Designing a minibinder against prefoldin subunit 4

How does a small protein hold a surface that mixes oily side chains, charged ones and the hydrogen-bonding backbone of a β-strand? That is the problem posed by this site on prefoldin subunit 4 from Psoroptidia. Every structure here is computed, and every change in binding comes from a model's assessment of the predicted interface, with nothing measured.

The target, possibly one domain of the full protein, is: MASIISSQSDPNKKIQIDVSNEDQQNINRFAKLNCKQEELSDKIKSIKRQMDNLEEAENELILADDFDEETSPNTNFRFMIGPTFIAVNKKEMETFIEIEKNKLKKKLDELDETLMPIKDEMSKIKSILYAKFGSNINLDSEEV

The 63-residue starting binder is: SLPDRDGEWRTDVFLLTDEETGEVFLLVVRYRGDEIEPGPALTDDPELQEEAMRDARAWLAAQ

Predicted starting complex, target first:
């Protein structure tokens, strides 16, 4: 959350820093962008975690002896379709995992593309506000 | 339990989608008769794993 701390070296007097309508609009805009940035960052973290989990699943499919169709004929692979499952083979399941990984990569790219201009605008607003208010404004806690 | 005891263990590997979040993950279920044991957890959400295990058990019982 962005805030202005109005103070100077006179401890007994409220320091009057001229906050224009434009300054207030920049503060409000920064706060809105910060909320959006936090939402997108949380989604990005979640997608990266999901991709890590899928990579580990893919590695397990490749490496586990229990999943070798030639030496473990009692192993069945099931793919979820709505409320039920269909039988697939190991190669098909690996393909489905790769498809999902690619969907997540595309979503991550879209989120990064959306996030980049938000961070750029926040940086510009931050520069403007710090140039005018210096240490009398705090924009560094926007993620809390 | 001894997994190689009769070579009768069966393994079902499910590829699931969480309906609320869209997360795709594997669930490994090992069973022998009425004995059902989970395999490795391939999601880091324990509530999702428990829900998925219940759903898989219900589906297997209906087959």
């Amino acid at each position: 959350m962005a805030s202005i701390i109005s103070s100077q070296s006179d401890p007994n007097k409220k320091i009057q820093i001229d906050v224009s309508n434009e300054d207030q609009q920049n503060i409000n805009r920064f706060a809105k962008l910060n909320c959006k940035q936090e939402e997108l960052s949380d989604k990005i973290k979640s997608i990266k975690r999901q991709m890590d989990n899928l990579e580990e699943a893919e590695n397990e499919l490749i490496l586990a002896d229990d999943f070798d169709e030639e030496t473990s004929p009692n192993t069945n692979f099931r793919f979820m379709i709505g409320p039920t499952f269909i039988a697939v083979n190991k190669k098909e399941m690996e393909t489905f995992i790769e498809i999902e990984k690619n969907k997540l990569k595309k979503k991550l790219d879209e989120l990064d593309e959306t996030l980049m201009p938000i961070k750029d605008e926040m940086s510009k607003i931050k520069s403007i506000l710090y140039a005018k208010f210096g240490s009398n404004i705090n924009l560094d806690s926007e993620e809390v | 339990s001894l997994p190689d005891r009769d070579g009768e263990w069966r393994t079902d590997v499910f590829l699931l989608t969480d309906e609320e979040t869209g997360e795709v993950f594997l669930l490994v279920v090992r069973y022998r008769g009425d004995e059902i044991e989970p395999g490795p957890a391939l999601t880091d959400d324990p509530e999702l794993q428990e829900e998925a295990m219940r759903d898989a058990r219900a589906w297997l019982a209906a087959q």

The binder's first strand pairs with the target's backbone from Asn74 to Met80, while its second strand and a loop face the target's helices. Each mutant is built on the best binder so far, called the parent sequence.

What does Leu42→Tyr, in that loop, do? The modelled interaction gets much stronger. Leucine lay against the target's Ala57 and Glu60, and tyrosine keeps both while reaching Glu56. Its broad ring and polar tip probably suit a helix face where a small residue sits among acidic ones. This mutant becomes the parent sequence.

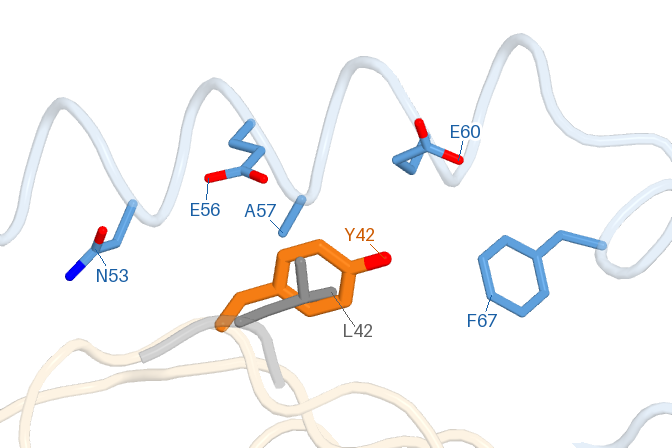
Leu42→Tyr is shown near the target's Glu56, Ala57 and Glu60, with the old side chain gray, the new one orange and target residues blue. Here and below, any dashes link polar atoms that lie close in one sampled model; the discussion ignores those that don't recur across predictions.

How do Glu8→Asp and Leu16→Gln fare together? Predicted binding is far weaker, and the model finds no reliable placement. In the parent sequence, loop residue Glu8 hydrogen-bonds to the target's Asn74, and first-strand Leu16 rests on its Met80 and Phe85. A shorter acid may fall short, or a polar amide may suit that oily patch poorly.

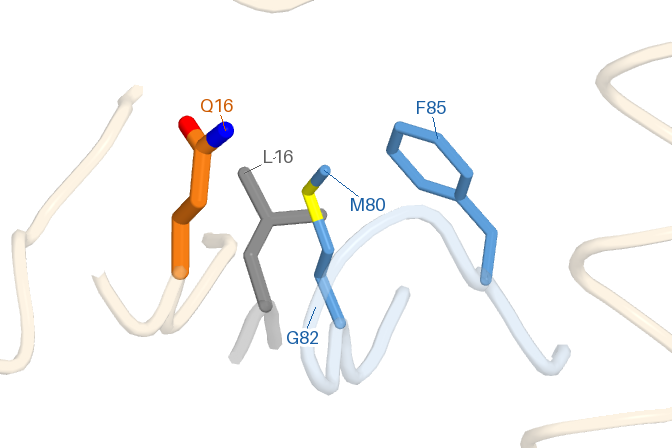
Leu16→Gln is shown with the target's Met80 and Phe85.

What about Leu16→Pro with Phe25→Ala? Computed binding drops steeply, leaving the complex uncertain. Proline lacks the backbone NH that strands use for pairing. Second-strand Phe25 only grazed the target's Leu54, though its ring may support the binder's own fold.

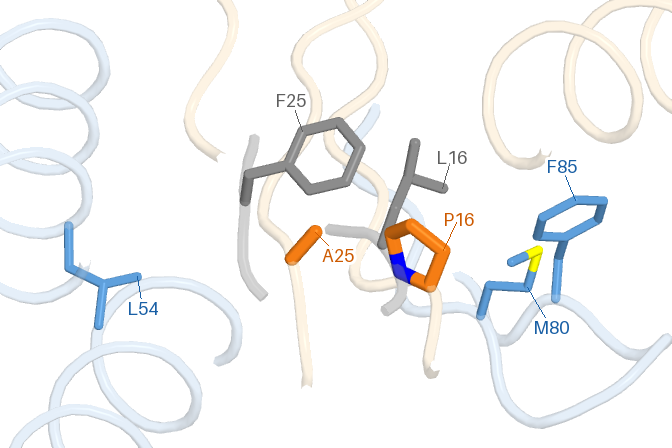
Leu16→Pro and Phe25→Ala appear with the target's Leu54, Met80 and Phe85.

Suppose the first strand takes Thr11→Pro and Phe14→Trp instead? The pair is predicted to weaken binding greatly, with no trustworthy arrangement. Thr11 made backbone hydrogen bonds to the target's Asn74 and Asn76, a pattern proline would likely disrupt. Tryptophan may also be too bulky where Phe14 met the target's Arg78 and Phe85.

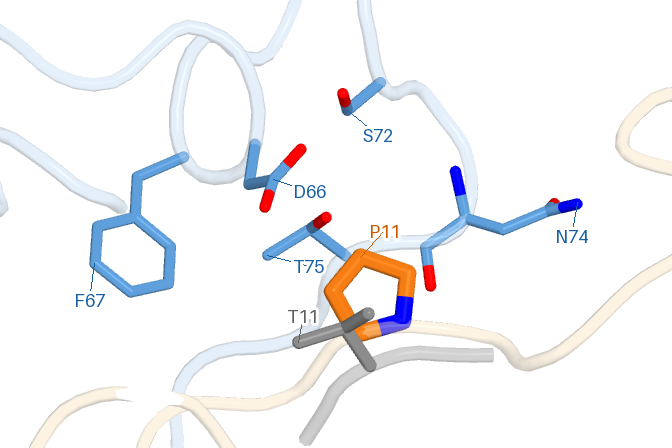
Thr11→Pro, overlaid on the parent sequence's pose, is shown near the target's Asn74 and Thr75.

What follows from Leu26→Lys in the second strand? The modelled interaction gets much weaker, and the binder's position becomes doubtful. Leucine nestled against the target's Ala57 and Met93. This lone edit suggests that the site resists a charge, which is costly to take out of water.

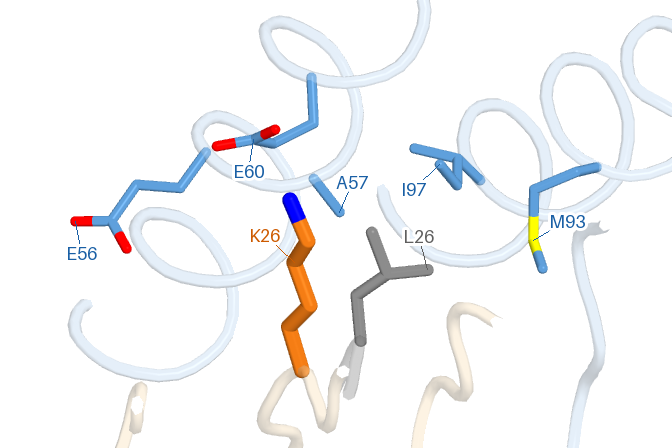
Leu26→Lys is shown with the target's Ala57, Met93 and Ile97.

What happens with Arg10→Leu and Glu19→Thr? Computed binding goes up. At the start of the first strand, arginine only brushed the target's Asn74, whereas leucine packs against it. Loop position 19, previously without a steady partner, now skims the target's Met80, and the binder's Asp12 gains packing on the target's Arg78. Either edit could be responsible, and both carry forward.

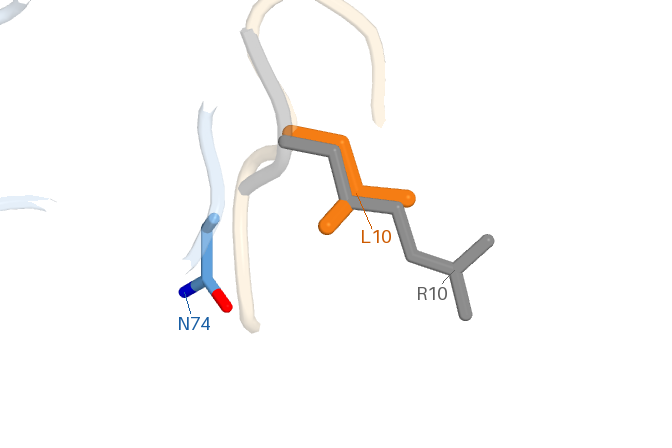
Leu replaces Arg10 beside the target's Asn74.

Where do Leu10→Tyr and Leu15→Phe lead? Predicted binding is stronger. Tyrosine still lies on the target's Asn74. First-strand Phe15 keeps leucine's backbone bonds to the target's Arg78 and Met80 and its contacts with Phe79, Met93, Phe96 and Ile97, a hydrophobic pocket that a ring may fill better. Elsewhere, the binder's Trp9 gains a backbone hydrogen bond to Asn74, its Leu26 trades Met93 for Ile97, and its Tyr42 leaves Glu60. Both edits enter the parent sequence, their separate effects unknown.

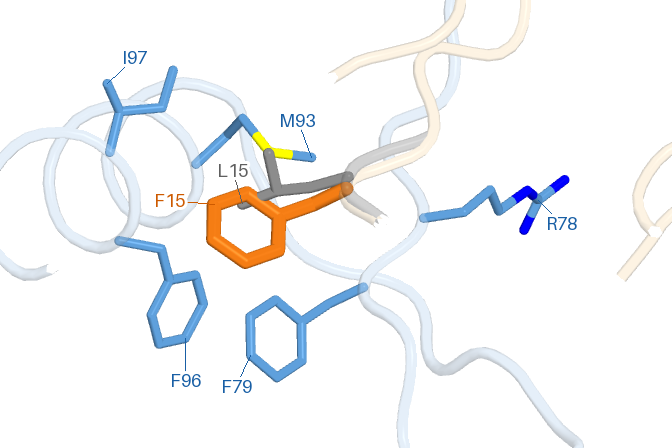
Leu15→Phe is shown among the target's Phe79, Met93, Phe96 and Ile97.

How does the model treat Val13→Ile with Tyr42→Ser? Computed binding goes down. In the first strand, isoleucine keeps valine's hold on the target's Phe67 and Phe77 and adds Leu61 and Ile62, while the binder's Val28 shifts from Phe67 to Leu61. Serine, however, hardly reaches the helix that tyrosine covered. Given tyrosine's earlier effect, losing that ring is the likelier cost.

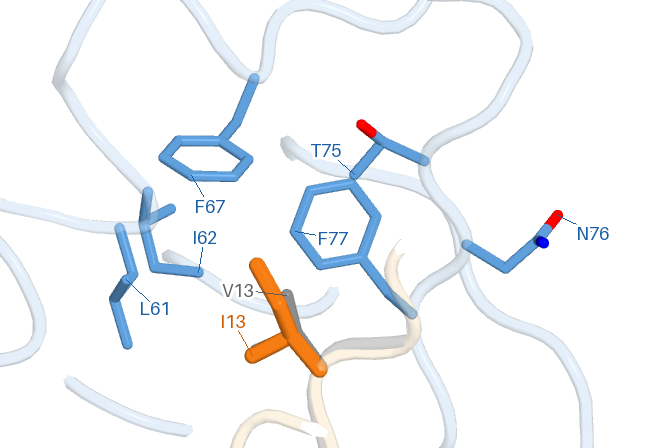
Val13→Ile is shown with the target's Leu61, Ile62, Phe67 and Phe77.

What comes of Phe25→Ile and Val28→Phe in the second strand? Predicted binding is much weaker, with no dependable complex. Val28 sat against the target's Phe67, where another ring might crowd the interface. Phe25 had little target contact, so any cost there may lie within the binder.

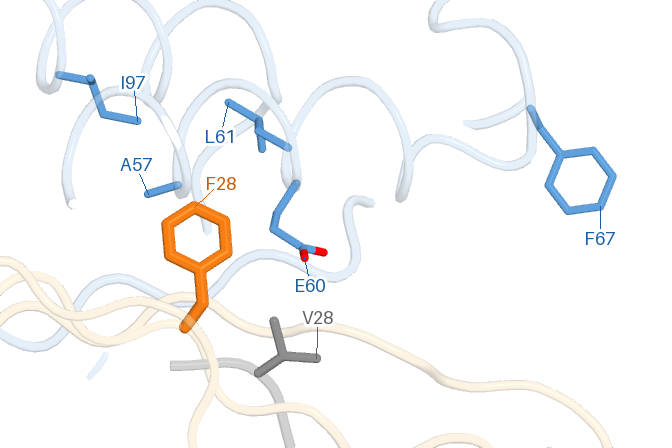
Val28→Phe is shown near the target's Leu61 and Phe67.

And Leu16→Met with Arg30→Pro? The modelled interaction weakens sharply, and docking is uncertain. Arg30 had only a glancing contact with the target's Asp66, but proline could distort the second strand. Flexible methionine may also fit the target's Met80 and Phe85 less snugly than leucine.

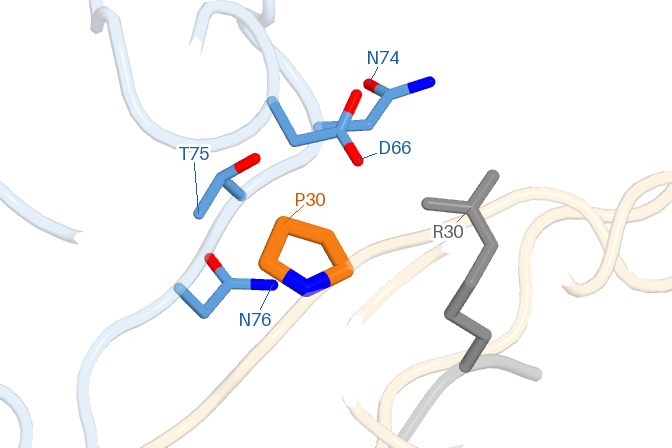
Arg30→Pro, superimposed on the parent sequence's pose, appears near the target's Asp66.

What is the effect of Phe15→Lys and Val28→Ile? They are predicted to weaken binding severely, and no convincing placement emerges. Isoleucine is a modest enlargement beside the target's Phe67. Lysine seems the greater problem, since it brings a charge to the hydrophobic pocket that held the ring.

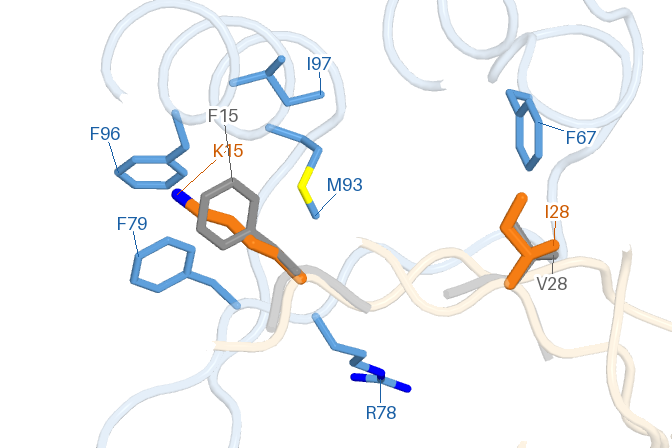
Phe15→Lys and Val28→Ile, overlaid on the parent sequence's pose, appear with the target's Phe67, Phe79 and Phe96.

How about Leu2→Tyr and Tyr42→Asp? Computed binding falls a long way, without a reliable structure. Loop residue Leu2 had no lasting target contact. Aspartate gives up tyrosine's packing on the target's Glu56 and Ala57 and may be repelled by Glu56 and Glu60.

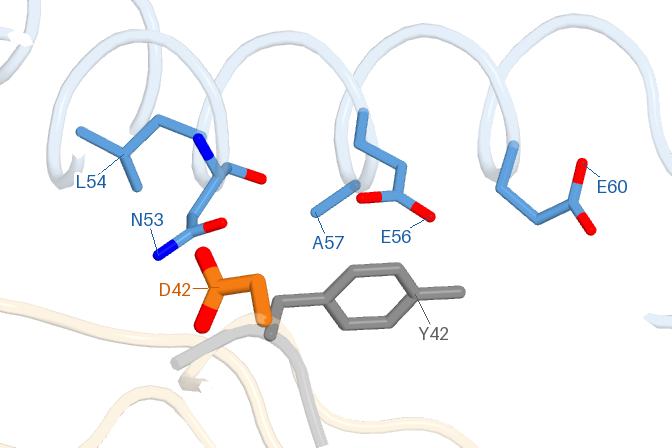
Tyr42→Asp, placed on the parent sequence's pose, is shown near the target's Glu56, Ala57 and Glu60.

What if Leu16→Met is paired with Trp59→Ser, in the binder's helix? Predicted binding is far weaker. Both new residues still touch the target's Phe85, but position 16 loses Met80 and position 59 loses Arg78. Serine cannot cover an arginine as tryptophan's flat ring does, although methionine may share the blame.

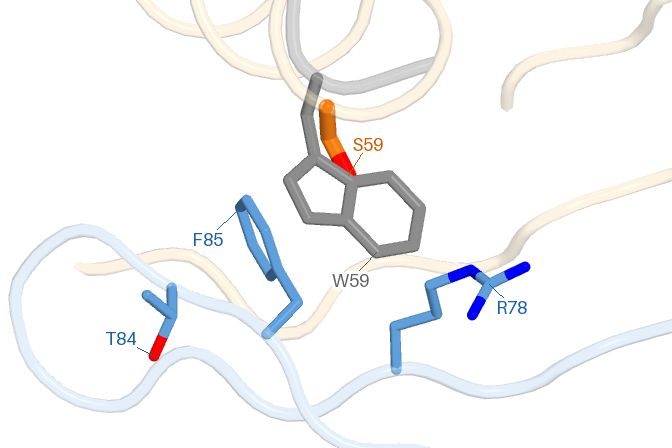
Trp59→Ser is shown with the target's Arg78, Thr84 and Phe85.

What do the loop edits Thr43→Val and Asp44→Glu bring? The modelled interaction gets much weaker, and its geometry is in doubt. Thr43 lightly touched the target's Asn53, and Asp44 formed a salt bridge with its Arg49. Glutamate keeps the charge, so its extra length or the loss of threonine's hydroxyl may unsettle the loop.

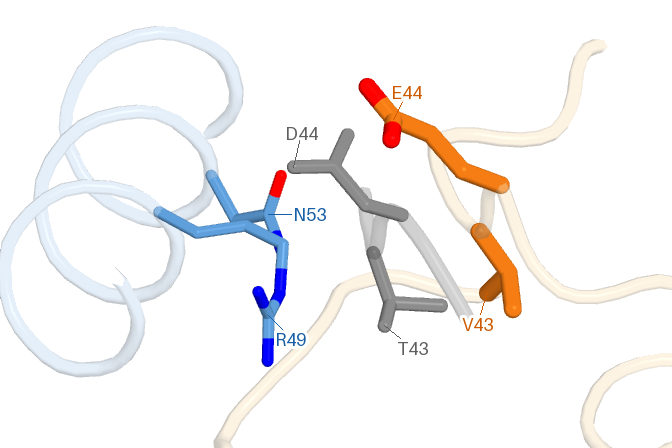
Thr43→Val and Asp44→Glu appear with the target's Arg49 and Asn53.

How do Tyr10→Arg and Pro38→Leu play out? They are predicted to weaken binding. Tyrosine's packing on the target's Asn74 gives way to a positive charge near its Arg78, and the binder's Trp9 loses its bond to Asn74. Repulsion is a plausible cause. Third-strand position 38 has no steady target contact in either form.

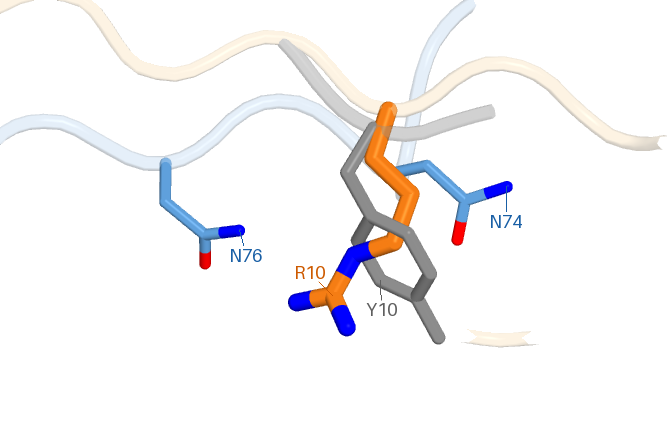
Tyr10→Arg is shown with the target's Asn74 and Asn76.

What about Glu8→Gln with Val24→Ala? Predicted binding is essentially unchanged. Glutamine keeps the hydrogen bond to the target's Asn74, and second-strand Ala24 still meets its Glu100, though the binder's Leu16 slips off Met80. Neither the charge nor the larger side chain seems essential, and the parent sequence stays as it is.

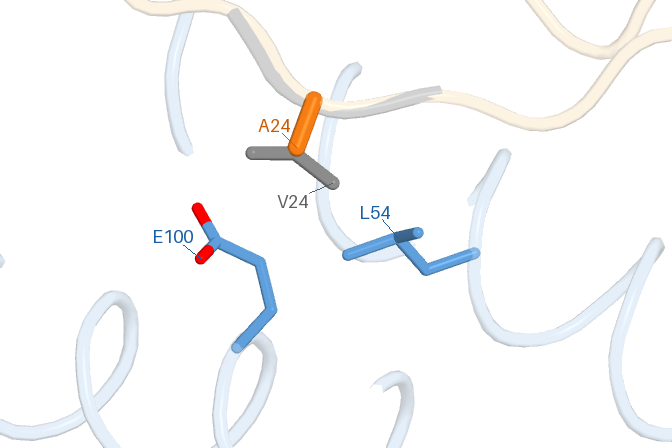
Val24→Ala is shown with the target's Leu54 and Glu100.

What results from Phe15→Glu and Glu23→Asp? Computed binding goes down steeply, with no credible pose. Shortening second-strand Glu23 may cost its contact with the target's Gln50. More likely, the pocket around the target's Phe79 and Phe96 accepts a negative charge no better than a positive one.

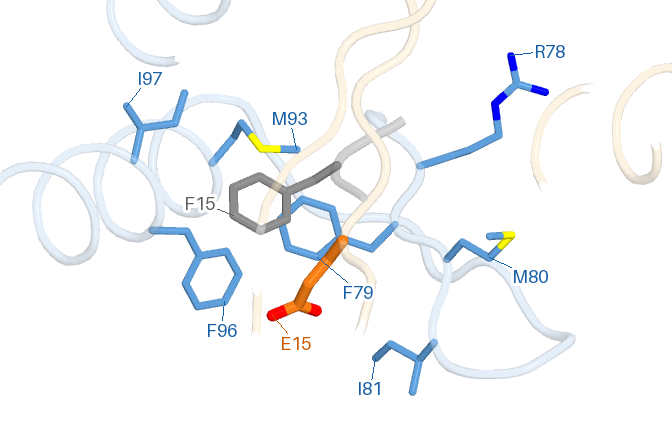
Phe15→Glu is shown among the target's Phe79, Met93, Phe96 and Ile97.

The best design overall carries Arg10→Tyr, Leu15→Phe, Glu19→Thr and Leu42→Tyr. Its interface is confidently modelled, and its predicted binding is far stronger than at the start.

Its sequence is: SLPDRDGEWYTDVFFLTDTETGEVFLLVVRYRGDEIEPGPAYTDDPELQEEAMRDARAWLAAQ

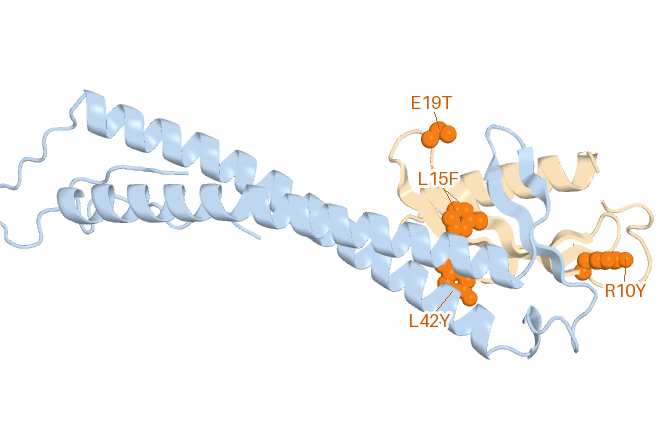
The final complex shows the target in pale blue and the binder in pale orange, with side chains that differ from the start as orange spheres.

So what does this target want? The predictions favor an unbroken strand, binder positions 11 to 15, paired with the target's backbone from Asn74 to Met80. They favor hydrophobic side chains around it: Phe15 in the pocket of the target's Phe79, Met93, Phe96 and Ile97, Leu26 on its Ala57 and Ile97, valines 13 and 28 on its Phe67, and Phe14, Leu16 and Trp59 around its Phe85.

At the edges, the favored design sets Tyr42 on the target's Glu56 and Ala57, uncharged Tyr10 on its Asn74, and aspartates 12 and 44 opposite its Arg78 and Arg49. The predictions argue against charges at binder positions 15 and 26, arginine at 10, small or acidic residues at 42, and proline in the first two strands. The evidence is firmest for positions 26 and 42, where edits were tested alone.